Q: What is the target, and what is the starting design?

A: The target is ferrous iron transport protein A from Clostridium, and the binder is an antibody Fv. Every structure and outcome here comes from computer prediction, with no assay behind it.

Q: The target sequence is: MQSLAKVQAGESCEIKWMFGNADVMNFLERYGIKEGSRIRVLGRVLDGLIIGNGKVRLALGDEVAERIQV

The starting design is: VH: EVQLQQSGGELAKPGASVKMSCKSSGYDLTKDGIHWAKQAAGAGLEWIGYIHAGYRLIAYNAAFKGKATLAADKSSSTAYMAAAALTSEDSAVYYCARQNPNGESYWGQGTTLTVSS VL: DVLMTQAPLTLPVSLGDQASISCRSSQALQDSNGNILLEWYLQKPGQSPALLIYKLSNRLSGVPDRFSGSGSGTDFTLKISRVEAEDLGVYYCFQLNDGPFTFGGGTKLEIK

This is the structural model for those sequences.
Amino acid sequence: MQSLAKVQAGESCEIKWMFGNADVMNFLERYGIKEGSRIRVLGRVLDGLIIGNGKVRLALGDEVAERIQV
Amino acid sequence: EVQLQQSGGELAKPGASVKMSCKSSGYDLTKDGIHWAKQAAGAGLEWIGYIHAGYRLIAYNAAFKGKATLAADKSSSTAYMAAAALTSEDSAVYYCARQNPNGESYWGQGTTLTVSS
Amino acid sequence: DVLMTQAPLTLPVSLGDQASISCRSSQALQDSNGNILLEWYLQKPGQSPALLIYKLSNRLSGVPDRFSGSGSGTDFTLKISRVEAEDLGVYYCFQLNDGPFTFGGGTKLEIK
């Protein structure tokens, strides 16, 4: 189990648990990004990463990604 | 008092790129996210994506993958949308809008993009 | 994607009439907290869309009480109890429950 911020591009993983600002968590849920979701890290940017689930793409800052355990 | 001022209309050739802006005044850009939407002539509205500069969160409609890129500059309180590889199907009015859960809603005036043949 | 279907496409009325606009979703709109994040917008000719109703039934500050939103499951309605000239334009529903977020196709309210 590790932080999503540490996962390398090209890897898929399952979200084990998440925490953080309620508005951010609620927004992520609307995109199916919640505990039990499978996601792929599509790439990294300067201080964040890009994830997807085939339906949507999300760019997350490192502080958000650090709060997601996979 | 809160306003979103969008950049002026654009004429572009097929294959070009454009970058349009959405400047927020009277409110902190980092407090609420900015939505972007497209409205082609005589058509309805289509959601492009969302950017929250404060939470460093960007979400895209997959229909605009490879087409639209969203960005924000906190210091100038400006959100941006770039559109690449333009075709005539990209001709539309593009809106930015901010919304918060307390029922506040603000829309820019729209930026008209015309892609010539 | 959640398909949002509005009816009718065009709604001709006389001033003072009641108007009713339907919006249906291809799946139920409700999040894990029980919220239905459905919005109604009015776009007047030559203008940007303006929010009227958020979270199904909450009127935005300054929106007249002749506007009301209701519904559940997949079936939602905007009602205007007494249409005034300032109410004319195109109405859109918009869902924020499931990304990508989607608009209805619009309903044009016009004088018959």
């Amino acid at each position: 189990m590790q932080s999503l911020a540490k996962v390398q591009a090209g890897e898929s993983c399952e979200i084990k648990w998440m925490f953080g600002n309620a508005d951010v968590m609620n927004f992520l849920e609307r995109y199916g990004i919640k505990e039990g979701s499978r996601i792929r890290v599509l790439g990294r940017v300067l201080d964040g990463l890009i994830i997807g689930n085939g339906k949507v793409r999300l760019a997350l800052g490192d502080e958000v990604a650090e709060r997601i355990q996979v | 008092e809160v306003q979103l001022q969008q950049s002026g209309g654009e004429l572009a050739k097929p294959g070009a790129s454009v970058k349009m802006s959405c400047k927020s005044s009277g409110y902190d850009l980092t407090k609420d996210g900015i939505h972007w939407a497209k409205q082609a002539a005589g058509a309805g509205l289509e959601w492009i994506g969302y950017i929250h500069a404060g939470y460093r969160l960007i979400a895209y409609n997959a229909a605009f993958k490879g087409k639209a890129t969203l960005a924000a500059d906190k210091s100038s309180s400006t959100a941006y949308m770039a559109a690449a590889a333009l075709t005539s199907e990209d001709s539309a009015v593009y809106y930015c809008a901010r919304q918060n859960p307390n029922g506040e809603s603000y829309w820019g005036q729209g930026t008209t993009l015309t892609v010539s043949s | 994607d959640v398909l949002m279907t509005q009816a009718p496409l065009t709604l001709p009325v006389s001033l003072g009439d009641q108007a009713s606009i339907s919006c249906r979703s291809s799946q139920a709109l409700q999040d894990s907290n029980g919220n239905i994040l459905l919005e109604w917008y009015l776009q007047k000719p030559g203008q940007s869309p303006a929010l009227l109703i958020y979270k199904l039934s909450n009127r935005l500050s300054g929106v007249p009480d002749r506007f009301s939103g209701s519904g559940s499951g997949t079936d939602f309605t905007l009602k205007i109890s007494r249409v005034e000239a300032e109410d004319l334009g195109v109405y859109y529903c918009f869902q924020l429950n499931d990304g990508p977020f989607t608009f209805g196709g619009g309903t044009k309210l016009e004088i018959k």

How do they fit together?

A: H: and L: mark the binder's heavy and light chains, each numbered sequentially, and residues without a prefix are the target's. H:Arg56, H:Ile58 and H:Tyr60, in and just after CDR-H2, form backbone hydrogen bonds with Gly61, Ala59 and Arg57 along a target strand. Both chains pack against a helix carrying Phe27, Arg30 and Tyr31, while L:Asp98 forms a salt bridge with Lys55. This design is the parent sequence until a variant improves on it, and substitutions carry forward only then.

Q: Besides its backbone bond, H:Arg56 forms salt bridges with Asp47 and Glu63. Does H:arginine 56 to serine leave predicted affinity intact?

A: Yes, it is about the same. Serine gives up the salt bridges but keeps the bond to Gly61, and H:Ala62 gains contact with Lys55. The backbone probably matters more here than the charge.

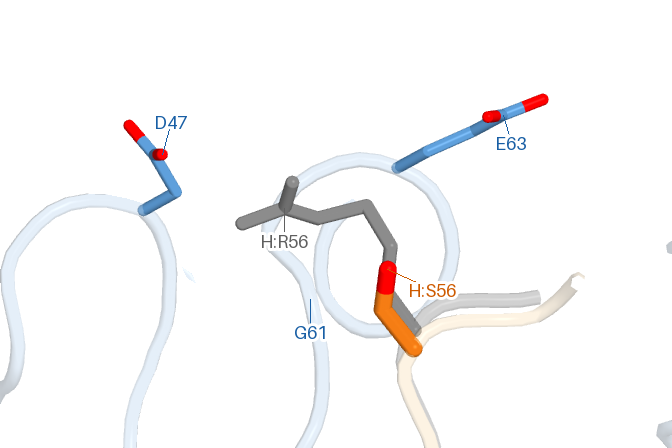
H:arginine 56 to serine beside Asp47, Gly61 and Glu63, with old side chains gray, new ones orange and target residues blue in all close-ups. Throughout, dashed lines are the polar contacts of just the one model drawn; only those that persist from model to model count as bonds in the text.

Q: L:Asp98 pairs with Lys55, and the L:Gly99 backbone bonds to Arg30. Rate L:aspartate 98 to glutamate with L:glycine 99 to arginine: helps, hurts, or neutral?

A: It hurts the prediction badly, leaving no reliable placement on the target. Arginine may crowd the site and repel Arg30 or Lys55, but the two substitutions cannot be separated.

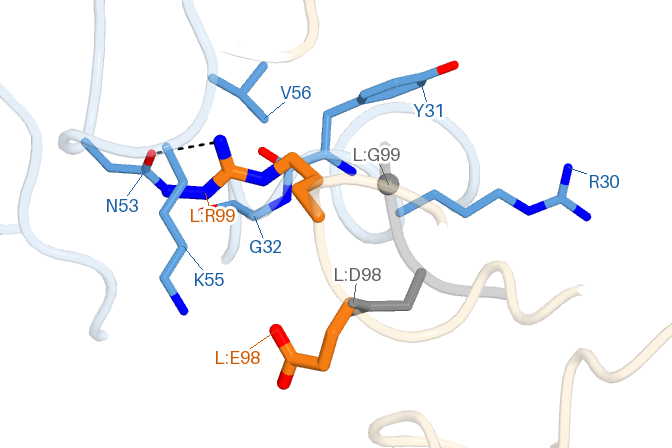
L:aspartate 98 to glutamate and L:glycine 99 to arginine, near Arg30, Tyr31, Lys55 and Val56.

Q: H:Arg56 meets Asp47, Gly61 and Glu63, L:Asn97 grazes Arg30, and L:Pro100 lightly touches Tyr31, Lys55 and Val56. Does combining H:arginine 56 to tyrosine, L:asparagine 97 to valine and L:proline 100 to threonine help or hurt?

A: It hurts predicted binding severely, and the complex cannot be modelled with confidence. Losing proline's rigidity could reshape CDR-L3, though any of the three may be responsible.

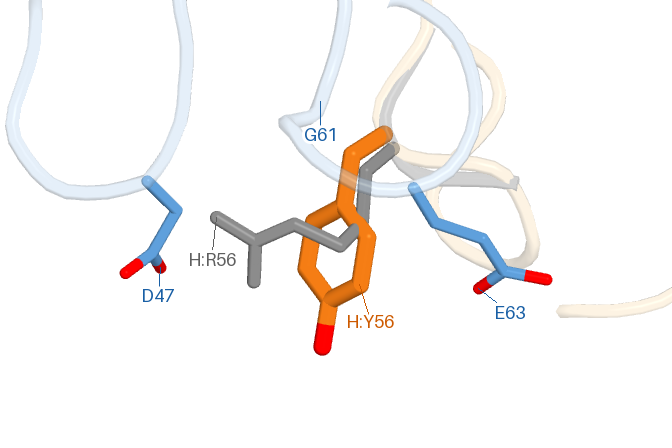
H:arginine 56 to tyrosine, with Asp47, Gly61 and Glu63.

Q: L:Leu96 only brushes Arg30. Classify the L:leucine 96 to methionine variant as affinity-enhancing, affinity-reducing, or neutral in the prediction.

A: Neutral. Methionine brushes Arg30 too, although H:Lys65 stops packing against Arg57. A similarly sized hydrophobic side chain seems to serve equally well.

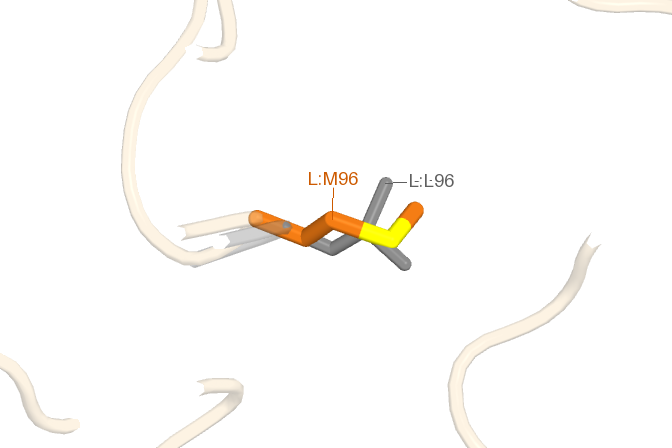
L:leucine 96 to methionine, with no target residue near enough to draw.

Q: H:Gln99 has no stable target contact, while L:Phe101 packs against Phe27, Arg30 and Tyr31. Do H:glutamine 99 to arginine and L:phenylalanine 101 to histidine leave predicted affinity intact?

A: No, predicted affinity actually increases, and this variant becomes the parent sequence. L:His101 packs against Arg30 and Tyr31 and hydrogen-bonds to Tyr31, while H:Arg99 makes no lasting contact. Elsewhere, H:Tyr55 bonds to Asp23 and H:Leu57 reaches Val64. A polar ring plausibly suits the tyrosine, but the gain belongs to the pair.

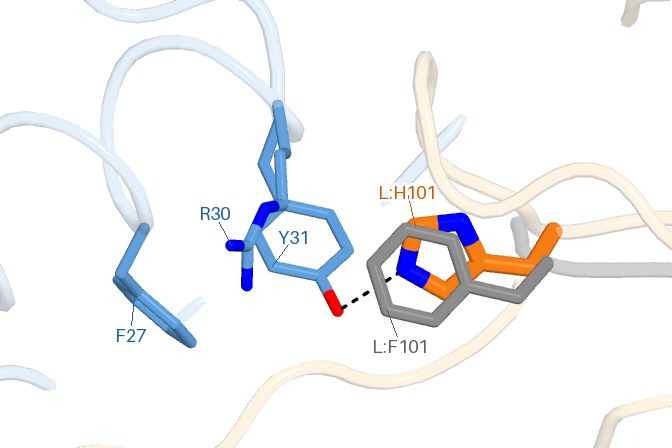
L:phenylalanine 101 to histidine, with Phe27, Arg30 and Tyr31.

Q: L:Leu56, in CDR-L2, makes no consistent contact with the target. How does L:leucine 56 to alanine rate?

A: Neutral in the prediction. Alanine makes none either, so this side chain probably contributes little to the interface.

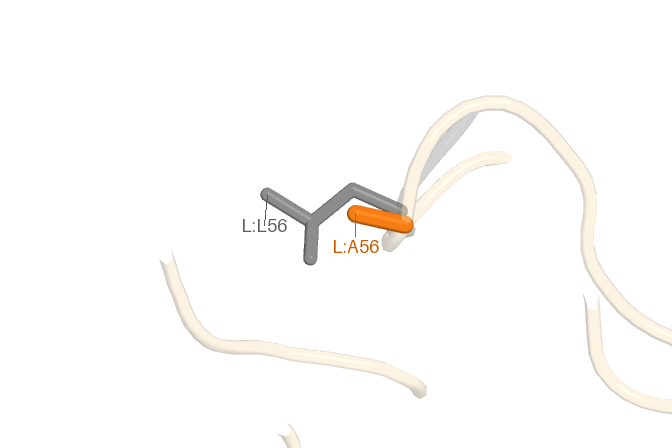
L:leucine 56 to alanine, with no target residue within drawing range.

Q: L:Asn97 grazes Arg30. Does L:asparagine 97 to serine help or hurt?

A: It hurts predicted binding. Serine grazes Arg30 in the same way, so the contacts do not explain the drop.

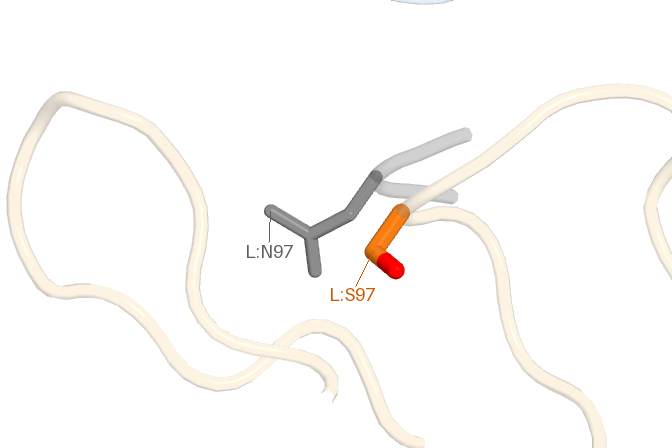
L:asparagine 97 to serine, with no target residue close enough to show.

Q: L:Leu37 makes only light contact with Arg30 in this parent sequence. How would you classify L:leucine 37 to phenylalanine?

A: Affinity-reducing, as modelled. The ring gains no firmer hold on Arg30, and H:Arg56 stops packing against Asp47. The extra bulk may shift the fit, though the contacts give little evidence.

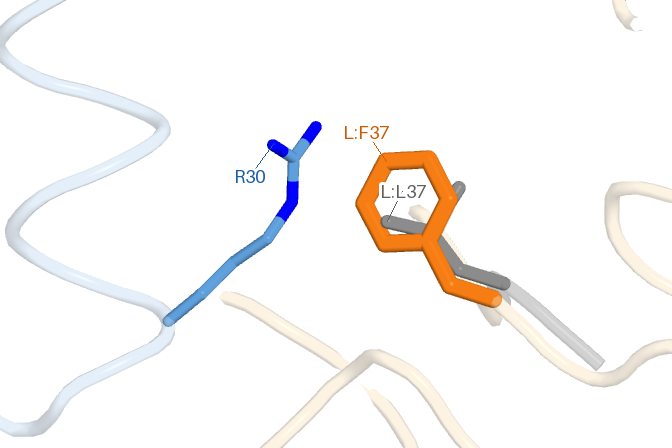
L:leucine 37 to phenylalanine, with Arg30.

Q: H:Tyr50 packs against Phe27. Does H:tyrosine 50 to glutamate leave predicted affinity intact?

A: No, it actually rises, making this the new parent sequence. Glutamate still packs against Phe27 and adds a salt bridge to Arg30 and a hydrogen bond to Tyr31. H:His52 now meets Phe27 and H:Leu57 reaches Leu28 and Leu60, while H:Tyr55 loses Asn21 and its bond to Asp23. The smaller, acidic side chain probably complements the helix's polar groups and lets neighbouring residues settle closer.

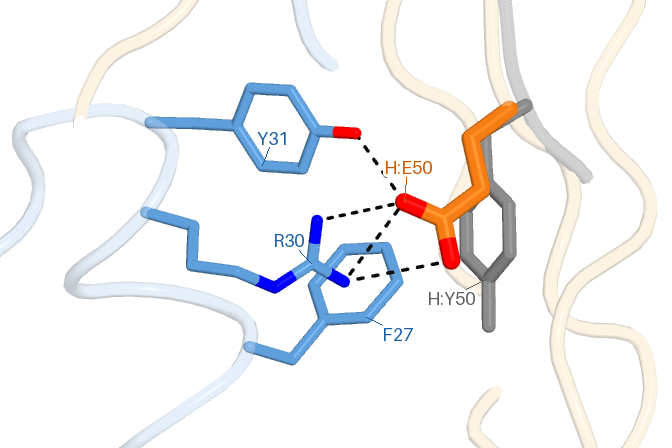
H:tyrosine 50 to glutamate, with Phe27, Arg30 and Tyr31.

Q: L:Asp31 just touches Glu29. Rate L:aspartate 31 to glutamate.

A: It hurts in the prediction. Glutamate brushes Arg30 instead. H:Glu50 loses its salt bridge, H:His52 leaves Phe27, and L:Ser32 loses its backbone hydrogen bond with Glu29. The longer side chain may unsettle how CDR-L1 meets the helix.

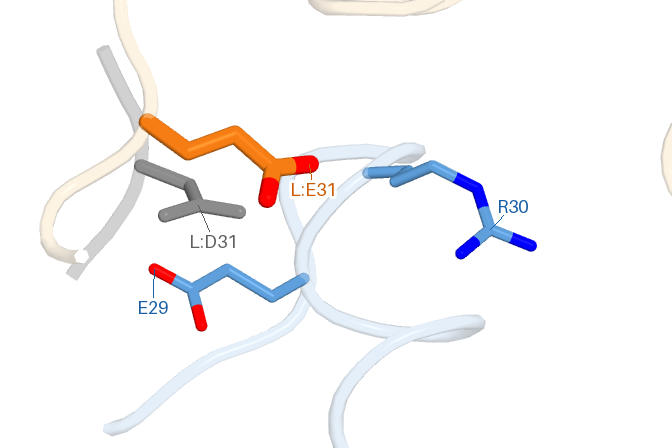
L:aspartate 31 to glutamate, with Glu29 and Arg30.

Q: H:Glu50 engages Phe27, Arg30 and Tyr31, H:Tyr55 packs against Asp23, Val24 and Phe27, and L:Asn97 grazes Glu29 and Arg30. Do H:glutamate 50 to tyrosine, H:tyrosine 55 to isoleucine and L:asparagine 97 to histidine together help or hurt?

A: They hurt predicted binding greatly. H:Tyr50 retains only the Phe27 packing, H:Ile55 scarcely reaches Phe27 and Val64, and L:His97 still grazes the same residues. Undoing the earlier gain at H:50 probably contributes, and so may the lost aromatic packing at H:55.

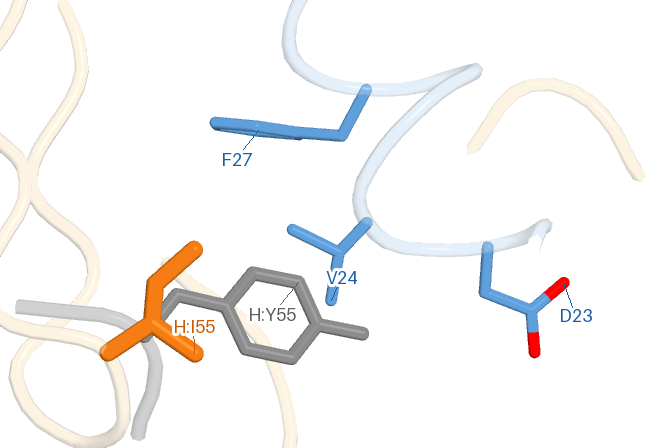
H:tyrosine 55 to isoleucine, with Asp23, Val24 and Phe27.

Q: H:Leu57 nestles among Phe27, Leu28, Leu60 and Val64, L:Leu37 now packs against Arg30, and L:Leu96 brushes it. Classify the variant combining H:leucine 57 to phenylalanine, L:leucine 37 to proline and L:leucine 96 to serine.

A: Strongly affinity-reducing in the prediction. H:Phe57 keeps Leu28 and Leu60 but trades Phe27 and Val64 for Tyr31 and Leu58. L:Pro37 loses steady contact, while L:Ser96 still brushes Arg30. The H:Glu50 salt bridge and CDR-L1 hydrogen bonds with Glu29 and Asn26 also disappear. An oversized ring or a proline-distorted loop could each be the cause.

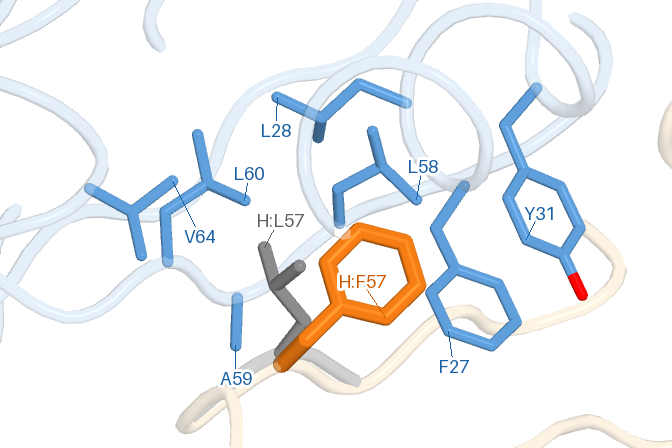
H:leucine 57 to phenylalanine, with Phe27, Leu28, Tyr31, Leu58, Leu60 and Val64.

Q: L:His101 packs against and hydrogen-bonds to Arg30 and Tyr31. Does L:histidine 101 to phenylalanine leave predicted affinity intact?

A: Yes, roughly, so histidine stays. Phenylalanine keeps the packing without the hydrogen bonds, while H:Glu50 loses its salt bridge and H:Leu57 leaves Val64. Ring packing seems sufficient here, which cautions against crediting histidine alone for the earlier gain, or the salt bridge alone for glutamate's.

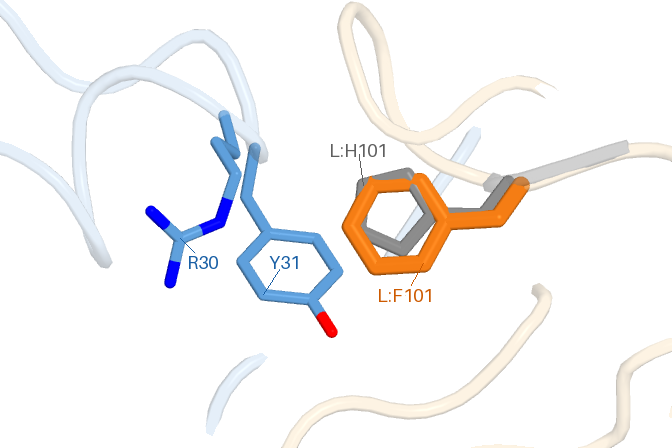
L:histidine 101 to phenylalanine, with Arg30 and Tyr31.

Q: H:Arg56 bridges to Asp47 and Glu63 and bonds to Gly61, H:Leu57 contacts Phe27, Leu28, Leu60 and Val64, and H:Asn100 has no stable contact. Rate H:arginine 56 to lysine, H:leucine 57 to valine and H:asparagine 100 to aspartate together.

A: They help predicted binding, and all three enter the parent sequence. H:Lys56 keeps only the backbone bond to Gly61, H:Val57 retains leucine's hydrophobic partners, and H:Asp100 has no steady contact. H:Lys65 packs against Arg57 despite their like charges. Valine favors strand conformations and may steady the backbone pairing, but no substitution is isolated.

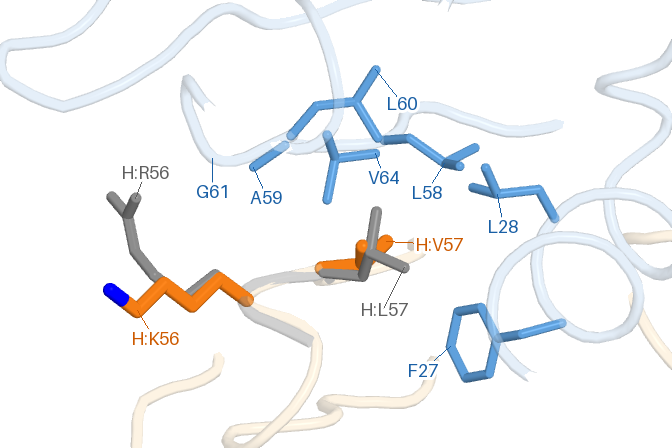
H:arginine 56 to lysine and H:leucine 57 to valine, with Phe27, Leu28, Leu60, Gly61 and Val64.

Q: L:Gly99 bonds to Arg30, backbone to backbone. Does L:glycine 99 to leucine help or hurt?

A: It hurts the prediction sharply. Leucine packs against Tyr31 and Val56, but the Arg30 bond is gone, as are the L:Ser32 backbone bond with Glu29 and the L:Asn33 bond to Asn26. Glycine's size and flexibility probably allow a close approach that larger residues prevent, consistent with the earlier arginine variant.

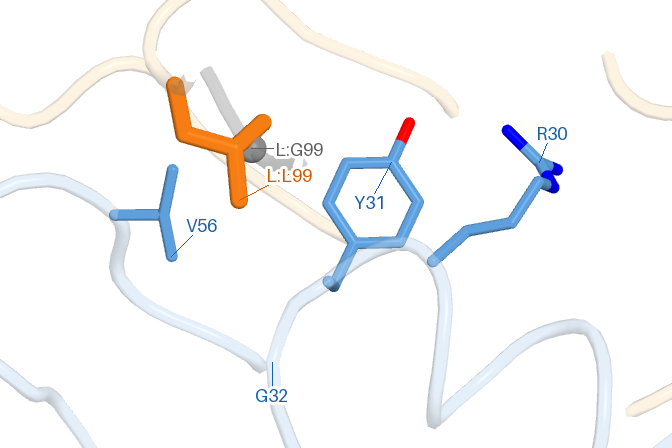
L:glycine 99 to leucine, with Arg30, Tyr31, Gly32 and Val56.

Q: L:Pro100 packs against Lys55 and Val56. How would you classify L:proline 100 to leucine?

A: Markedly affinity-reducing, as computed. Leucine keeps only Val56, while H:Ala59 leaves Leu58 and L:Asn33 loses its bond to Asn26. Proline likely holds CDR-L3 in shape, which also fits the earlier variant containing threonine here.

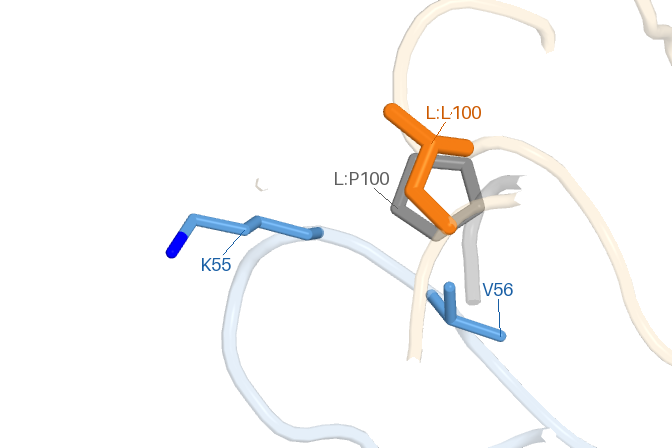
L:proline 100 to leucine, with Lys55 and Val56.

Q: H:Tyr55 rests on Asp23, Val24 and Phe27, H:Lys56 bonds to Gly61, and L:Pro100 meets Lys55 and Val56. Do H:tyrosine 55 to histidine, H:lysine 56 to arginine and L:proline 100 to leucine leave predicted affinity intact?

A: No, it drops. H:His55 bonds to Asn21 and packs against it and Val24, and H:Arg56 regains Asp47 and Glu63. L:Leu100 only skims Lys55 and Val56, and CDR-L1 loses its hydrogen bonds to Glu29 and Asn26. Replacing proline is the likeliest cause, given its effect alone. The smaller drop here suggests the heavy-chain pair partly compensates.

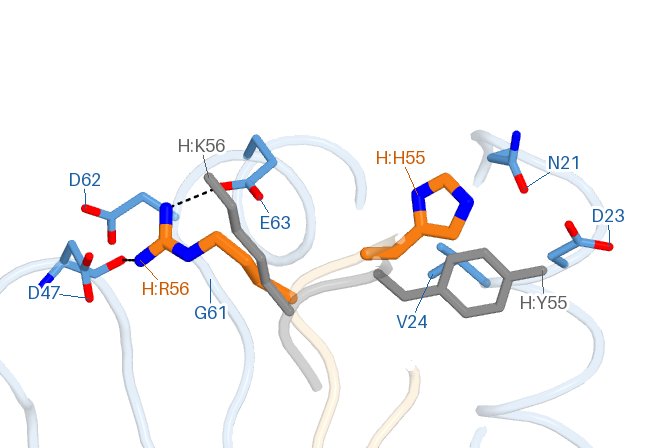
H:tyrosine 55 to histidine and H:lysine 56 to arginine, with Asn21, Asp23, Val24, Asp47, Gly61 and Glu63.

Q: Which design is best overall?

A: The last parent sequence, carrying H:Glu50, H:Lys56, H:Val57, H:Arg99, H:Asp100 and L:His101. It is predicted to bind far better than the start, with a confidently modelled interface.

Its sequence is: VH: EVQLQQSGGELAKPGASVKMSCKSSGYDLTKDGIHWAKQAAGAGLEWIGEIHAGYKVIAYNAAFKGKATLAADKSSSTAYMAAAALTSEDSAVYYCARRDPNGESYWGQGTTLTVSS VL: DVLMTQAPLTLPVSLGDQASISCRSSQALQDSNGNILLEWYLQKPGQSPALLIYKLSNRLSGVPDRFSGSGSGTDFTLKISRVEAEDLGVYYCFQLNDGPHTFGGGTKLEIK

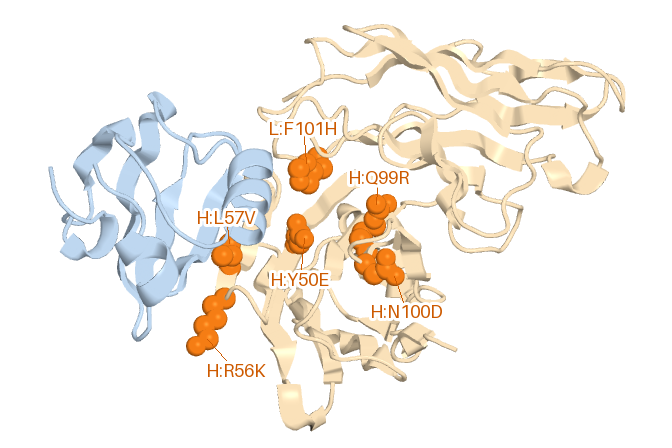
The whole final complex, with the target pale blue, the binder pale orange and side chains that differ from the start as orange spheres.

Q: What does this target want from a binder?

A: The predictions favor backbone pairing from H:56, H:58 and H:60 to the target's strand, with a compact aliphatic side chain at H:57 among Phe27, Leu28, Leu60 and Val64. Salt bridges from H:56 appear optional. Against the helix, they favor glutamate at H:50 facing Arg30 and Tyr31, histidine or phenylalanine at L:101, and leucine at L:37. The best design also keeps tyrosine at H:55 over Val24 and Phe27, aspartate at L:98 beside Lys55, and hydrogen bonds from L:Ser32 and L:Asn33 to Glu29 and Asn26.

Above all, the predictions favor retaining L:Gly99 and L:Pro100. They also argue against lengthening L:Asp31, enlarging L:Leu37 or replacing L:Asn97, however light those residues' contacts can look.